Our target is a gluconate 2-dehydrogenase subunit 3 family protein from Planctomycetia.

Target sequence: MDSTSTESFFCPNMSELTTPIDAYKAIIDQLVDEVRGFGHAGHVVEHSLFSKAPAHRRFNEFIQTLPPENRTLLSEMIQEERDGAIHDVLAALTWWLTSQDVGLTFRGEAMPIEFSGMGLHGDYVGRRDGWDWPTDGQDQG

Starting minibinder: MKKEMLERTIRANLSMIRYLGVEVSKELVEALYEIIDRYGDSNPRKAMRLINKVAKEYYERNR

In silico complex, binder last:
Amino acid sequence: MDSTSTESFFCPNMSELTTPIDAYKAIIDQLVDEVRGFGHAGHVVEHSLFSKAPAHRRFNEFIQTLPPENRTLLSEMIQEERDGAIHDVLAALTWWLTSQDVGLTFRGEAMPIEFSGMGLHGDYVGRRDGWDWPTDGQDQG
Amino acid sequence: MKKEMLERTIRANLSMIRYLGVEVSKELVEALYEIIDRYGDSNPRKAMRLINKVAKEYYERNR
């Protein structure tokens, strides 16, 4: 009668990643599919709260004065800024990885983070927007 | 990808160039925004690649 397998997260099967490019894609897709959703935007519409932390009491009081349409708008604003923050972190990291002799590896092999020319930040935004990963012809090389 | 994300990418690249100690010229800023004007609607993937490429090449020339 006990719930024994109630993990409801969706993660790529890491044991099936065999190449550095697939590991790179999995990292970006995890950011899009999971990490961007960890923030407070959902709480605003689902629970009429920013969070239960005492430091957020004033935010929660404000949210509870809003009609549902305005809570939806606030949720959108919160998510947009979260996506922007993720983008900015990835852009800074891209600069380090491409200009400062810093790298990422998968099982000892370099991850080809420049394969698309978009940078981590561009890949993030593109995948968030539903773009397919580039495979051929897109760069005409 | 919306134009405002391309503009955010410009700002992020310029911030990194400055952080790494290179002065950002008015000419660079104008060139990056011209990329959005030329490609932002018609080929935003190319716009993103060019913004990143032009910013990095500027840094390498001026570092």
């Amino acid at each position: 009668m006990d719930s024994t397998s109630t993990e409801s997260f969706f993660c790529p099967n890491m044991s099936e990643l065999t190449t550095p490019i697939d590991a790179y894609k999995a990292i970006i897709d995890q950011l899009v599919d999971e990490v961007r959703g960890f923030g407070h935007a959902g709480h605003v519409v689902e629970h009429s709260l920013f969070s239960k932390a005492p430091a957020h009491r004033r935010f929660n009081e404000f949210i509870q004065t809003l009609p549902p349409e305005n809570r939806t708008l606030l949720s959108e604003m919160i998510q947009e800024e979260r996506d922007g923050a993720i983008h900015d972190v990835l852009a800074a990291l891209t600069w380090w990885l491409t200009s400062q002799d810093v790298g990422l590896t998968f099982r000892g092999e370099a991850m080809p983070i420049e394969f698309s020319g978009m940078g981590l930040h561009g890949d993030y935004v593109g995948r968030r927007d539903g773009w397919d990963w580039p495979t051929d012809g897109q760069d005409q090389g | 990808m919306k134009k405002e994300m391309l503009e955010r990418t410009i700002r992020a690249n310029l911030s990194m160039i400055r952080y790494l100690g290179v002065e950002v010229s008015k000419e660079l800023v104008e060139a990056l925004y011209e990329i959005i004007d030329r490609y932002g609607d018609s080929n935003p993937r190319k716009a993103m690649r060019l913004i990143n490429k032009v910013a990095k090449e500027y840094y390498e020339r001026n570092r």

Every structure and change in binding we discuss comes from a computer prediction, not a laboratory measurement.

## Mutant 1: M1S

We begin with M1S. The binder's M1, in a loop, rests against target V125 and W131, and its backbone hydrogen-bonds to D129. Predicted binding is weaker. Serine finds no lasting contact, which suggests that the long hydrophobic side chain holds this end down.

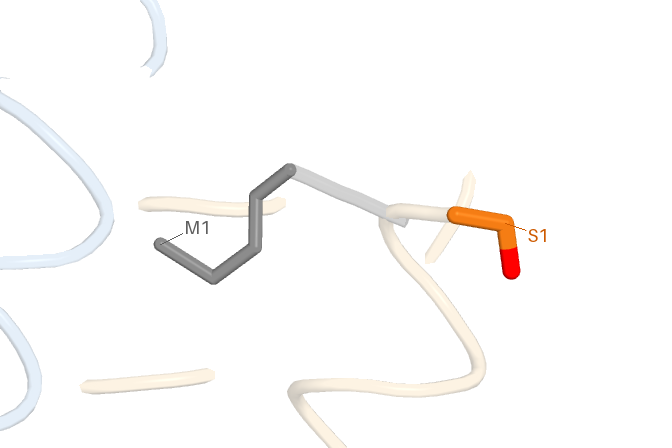
M1S, with the old binder overlaid on the new pose: old side chains are gray, new ones orange and target residues blue, though none is near enough to draw here. Dashes in these pictures mark polar contacts in a single prediction; some don't hold up in repeat predictions, and the text doesn't count them.

## Mutant 2: R8H

Next is R8H, in helix 1. The arginine forms salt bridges with target E81 and D88, hydrogen-bonds to the G84 backbone and lies along H87. Predicted affinity is far lower. Histidine still touches H87 and hydrogen-bonds to D88, but probably lacks the reach and charge this acidic patch favors.

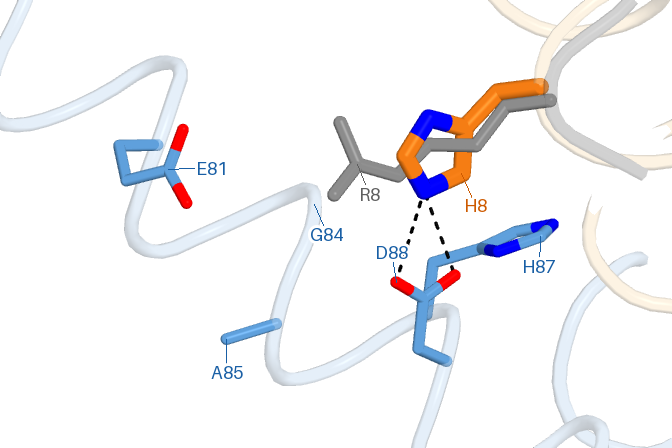
R8H beside target E81, G84, H87 and D88.

## Mutant 3: M1T+R8S+M48I

Now M1T+R8S+M48I changes both of those positions, along with M48 in helix 3, which sits against target M118 and G122. By the model, this mutant is far less likely to bind. It cannot be placed reliably on the target, so we can neither read its contacts nor blame any one substitution.

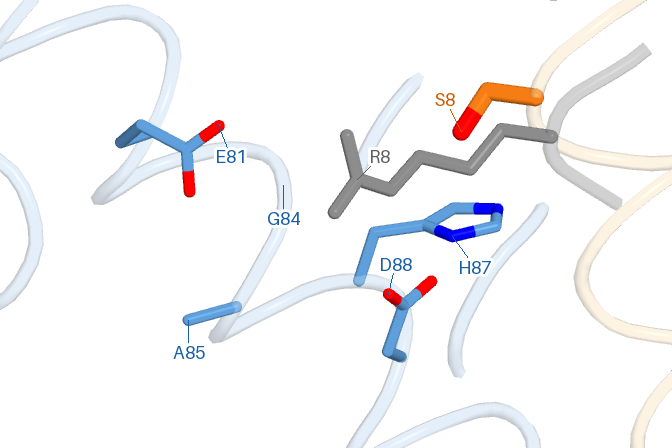
R8S with target E81, G84, H87 and D88.

## Mutant 4: M1A

M1A returns us to the methionine lying on target V125 and W131. We expect a weaker binder. Alanine, like serine, makes no stable contact, so being nonpolar seems insufficient without length.

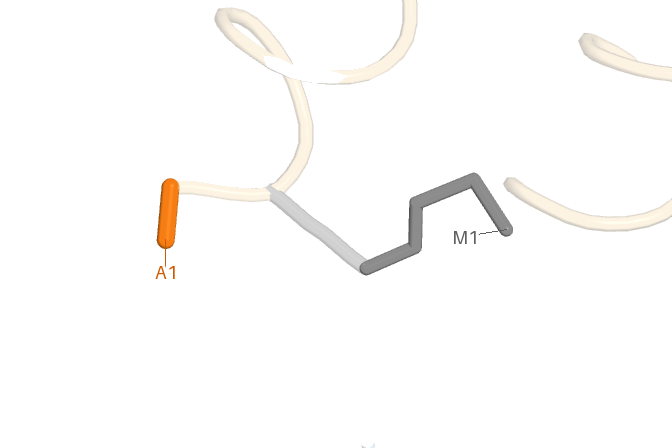
M1A, with the old binder overlaid on the new pose and no target residue within drawing range.

## Mutant 5: M5I

M5I replaces a helix 1 methionine touching target H87 and V125. Predicted binding is essentially unchanged. Isoleucine keeps only V125, and binder R8 loses its salt bridge to target E81, so both lost contacts may be dispensable.

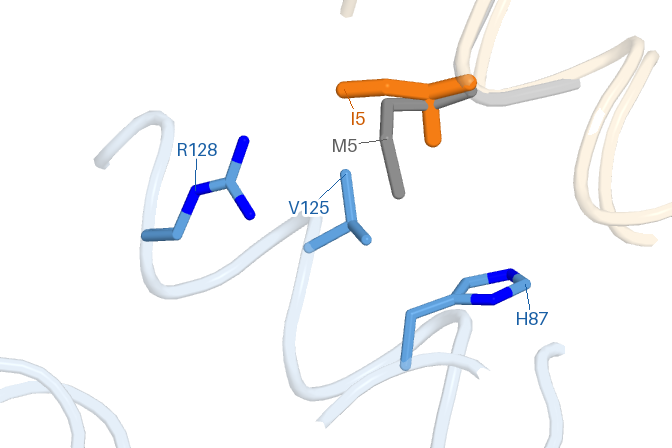
M5I near target H87, V125 and R128.

## Mutant 6: L20K+A55G+K56A

Consider L20K+A55G+K56A. Binder L20, in helix 1, leans on target W95, which binder A55 grazes from helix 3. Binder K56 hydrogen-bonds to the target's T98 backbone and pairs with its E114.

This mutant is predicted to bind much more weakly. The new lysine hydrogen-bonds to target S99, while the glycine and alanine only brush W95. Lost hydrophobic cover, lost polar bonds or a helix loosened by glycine could each contribute.

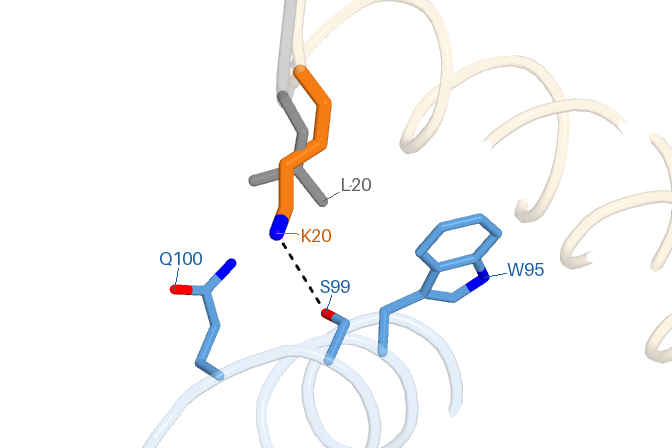
L20K with target W95, S99 and Q100.

## Mutant 7: R8V

With R8V we revisit the arginine bridging target E81 and D88. Predicted binding is far weaker. Valine reaches only target H87, supporting the idea that this position needs a long, positive side chain. The starting sequence remains the best design so far.

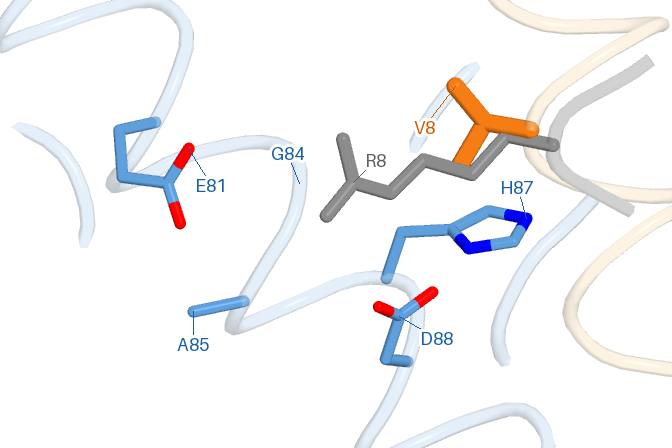
R8V beside target E81, G84, H87 and D88.

## Mutant 8: L20F

L20F exchanges the leucine resting on target W95. The mutant is predicted to bind more tightly and becomes the best design so far. Phenylalanine reaches target W95, W96 and Q100, and binder Y19 now meets W96 too. The larger ring probably covers these tryptophans more fully.

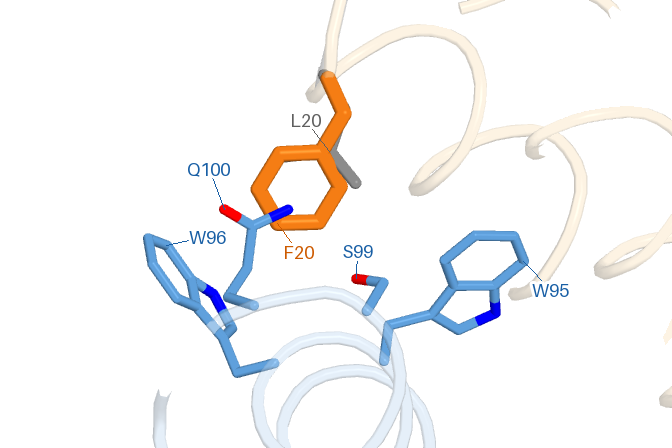
L20F among target W95, W96, S99 and Q100.

## Mutant 9: E60H

Carrying L20F forward, we try E60H, at a helix 3 position with no persistent target contact. Predicted affinity holds level. Histidine makes none either, and although binder K56 loses its hydrogen bond to target T98 and its contact with S99, there is no apparent cost.

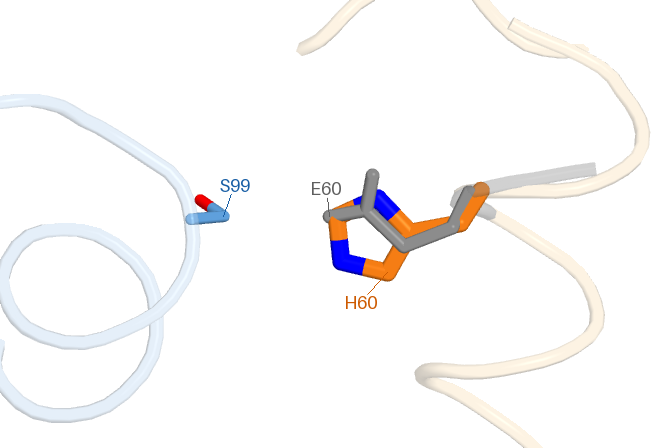
E60H with target S99.

## Mutant 10: A12Q

A12Q lengthens a helix 1 alanine that only skims target H87 and A91. By the model, binding is about as likely as before. Glutamine settles against target D88 and A91, so added contact need not bring a gain.

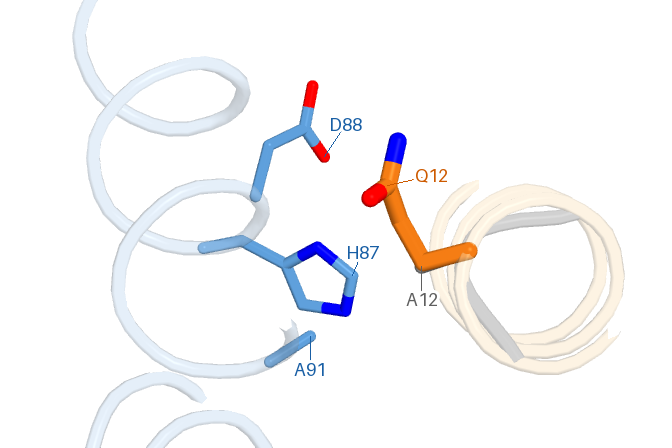
A12Q near target H87, D88 and A91.

## Mutant 11: T9S

T9S trims a helix 1 threonine that hydrogen-bonds to target H87. Predicted binding hardly moves. Serine only brushes target H87 and H121, suggesting that this bond contributes little.

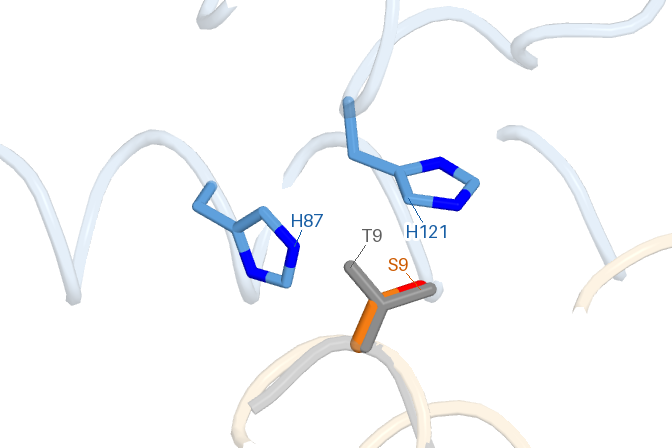
T9S beside target H87 and H121.

## Mutant 12: Y19F

Y19F removes the hydroxyl from the helix 1 tyrosine lying against target W96. We expect a comparable binder. Phenylalanine keeps that contact, so the ring presumably does the work. The best design so far still carries only L20F.

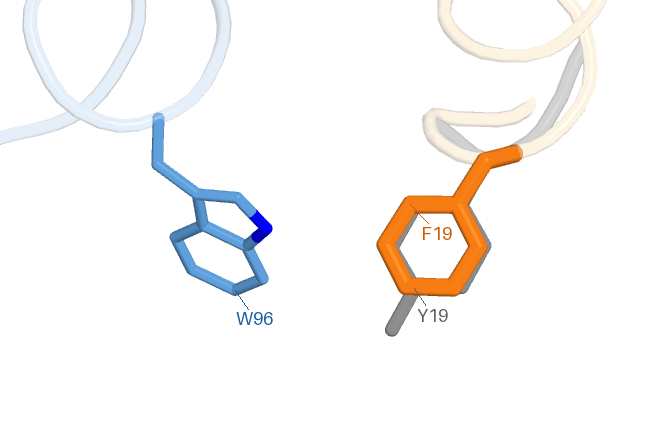
Y19F against target W96.

## Mutant 13: M5D

M5D puts a negative charge where methionine touches target H87 and V125. Predicted affinity is higher, and we keep M5D alongside L20F.

Aspartate retains V125 and forms a salt bridge with target R128, which plausibly outweighs repulsion from neighboring D129. Elsewhere, binder T9 gains contact with target H121, and binder R49 hydrogen-bonds to the target's S116 backbone.

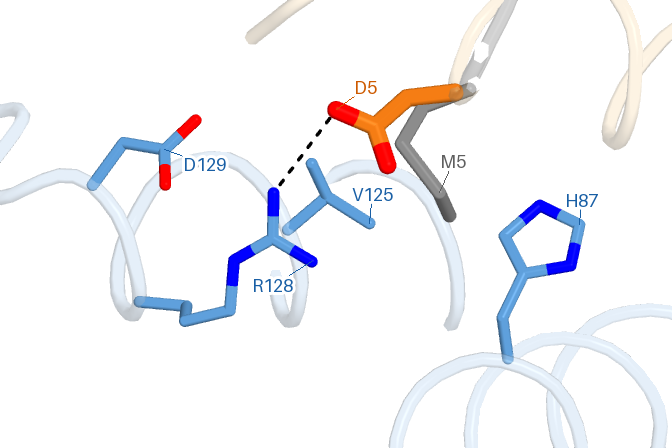
M5D with target H87, V125, R128 and D129.

## Mutant 14: A12V+N13D+R49Q

Now take A12V+N13D+R49Q. In helix 1, the alanine grazes target H87, D88 and A91, and the asparagine hydrogen-bonds to W95. In helix 3, the arginine bonds to the target's S116 backbone and lies over G117 and M118. This mutant is expected to be a stronger binder, and all three substitutions join the best design so far.

Valine nestles against target D88, A91 and A92, while aspartate and glutamine preserve their predecessors' contacts. Binder M48, N52 and Y59 gain contacts with target H121, G117 and S99, respectively, though binder R8 loses its packing against target H87 and D88. A snugger overall fit may explain the gain, but we cannot credit any single substitution.

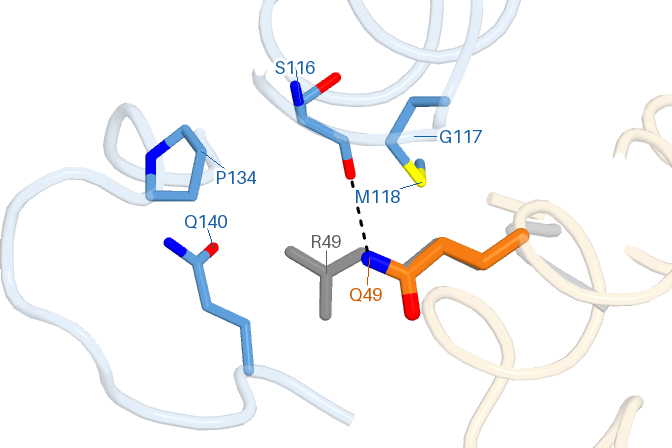
R49Q near target S116, G117, M118, P134 and Q140.

## Mutant 15: K2H

K2H alters a loop lysine in glancing contact with target E80. Predicted affinity is about the same, so we keep lysine. Histidine merely skims target R128, as we might expect at the interface's edge.

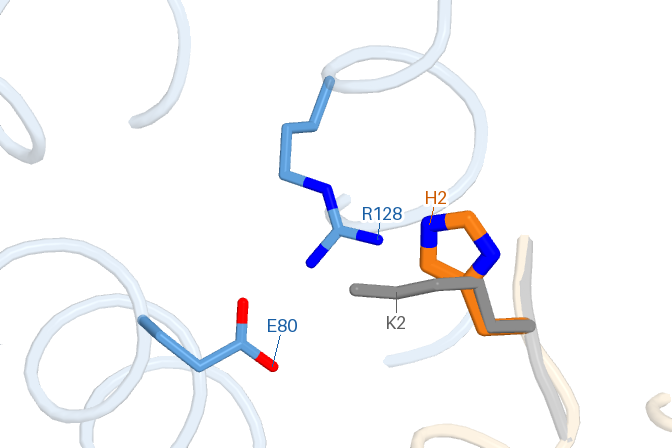
K2H with target E80 and R128.

## Mutant 16: M48Y

M48Y replaces the methionine now seated against target M118, H121 and G122. By the model, the mutant is less likely to bind. Tyrosine keeps those contacts and adds a hydrogen bond to target H87, but binder Q49 loses touch with target M118. Perhaps the rigid ring fits less comfortably than flexible methionine.

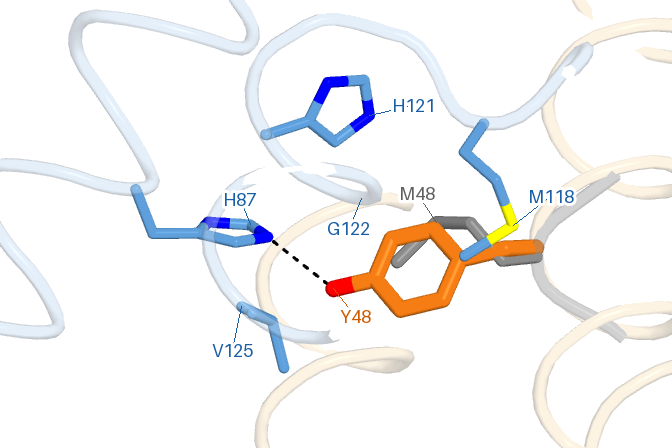
M48Y among target H87, M118, H121, G122 and V125.

## Mutant 17: N52D

N52D changes a helix 3 asparagine that hydrogen-bonds to target H121 and the backbone of G117 and M118. Predicted binding is weaker. Only the H121 bond survives, probably because aspartate lacks the amide group that donates hydrogen bonds to backbone carbonyls.

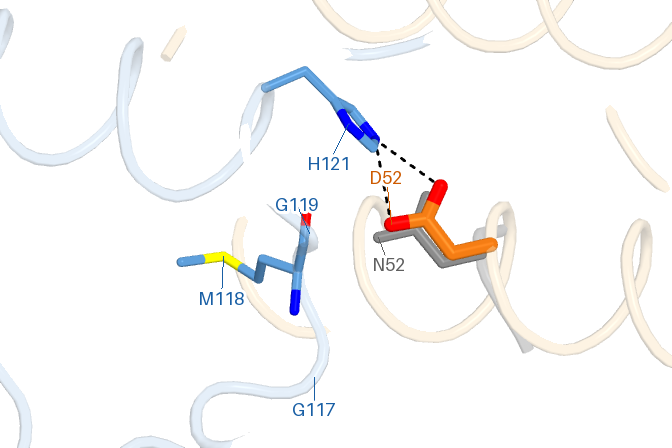
N52D beside target G117, M118, G119 and H121.

## What this target wants

The best design overall is M5D+A12V+N13D+L20F+R49Q. Its predicted binding is far stronger than the starting design's, and its interface is modelled with confidence.

Final sequence: MKKEDLERTIRVDLSMIRYFGVEVSKELVEALYEIIDRYGDSNPRKAMQLINKVAKEYYERNR

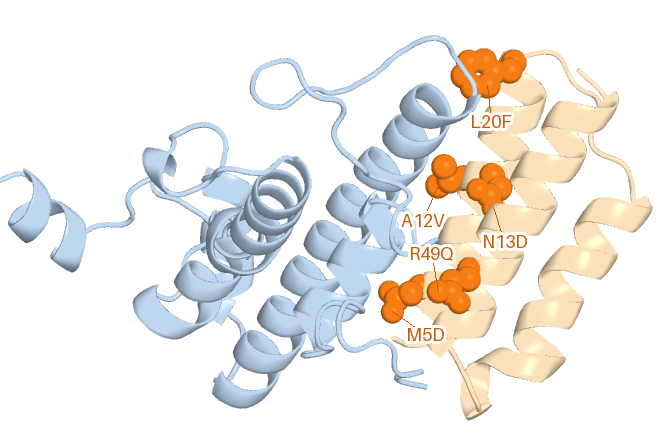
The final complex, with the target pale blue, the binder pale orange and side chains that differ from the start as orange spheres.

Near the binder's beginning, the predictions favor methionine at position 1 against target V125 and W131, aspartate at 5 opposite target R128, and arginine at 8 reaching target G84 and D88. Further along, they favor aromatic cover for target W95 and W96, with phenylalanine at binder position 20 and either tyrosine or phenylalanine at 19.

In helix 3, they favor a flexible methionine at 48 and an asparagine amide at 52, facing the target around M118 and H121. Binder V12, D13 and Q49 are supported only as a group, while positions 2, 9 and 60 tolerate the substitutions tried.

The predictions argue against shortening binder M1 or R8, placing tyrosine at 48 or aspartate at 52, and combining L20K+A55G+K56A.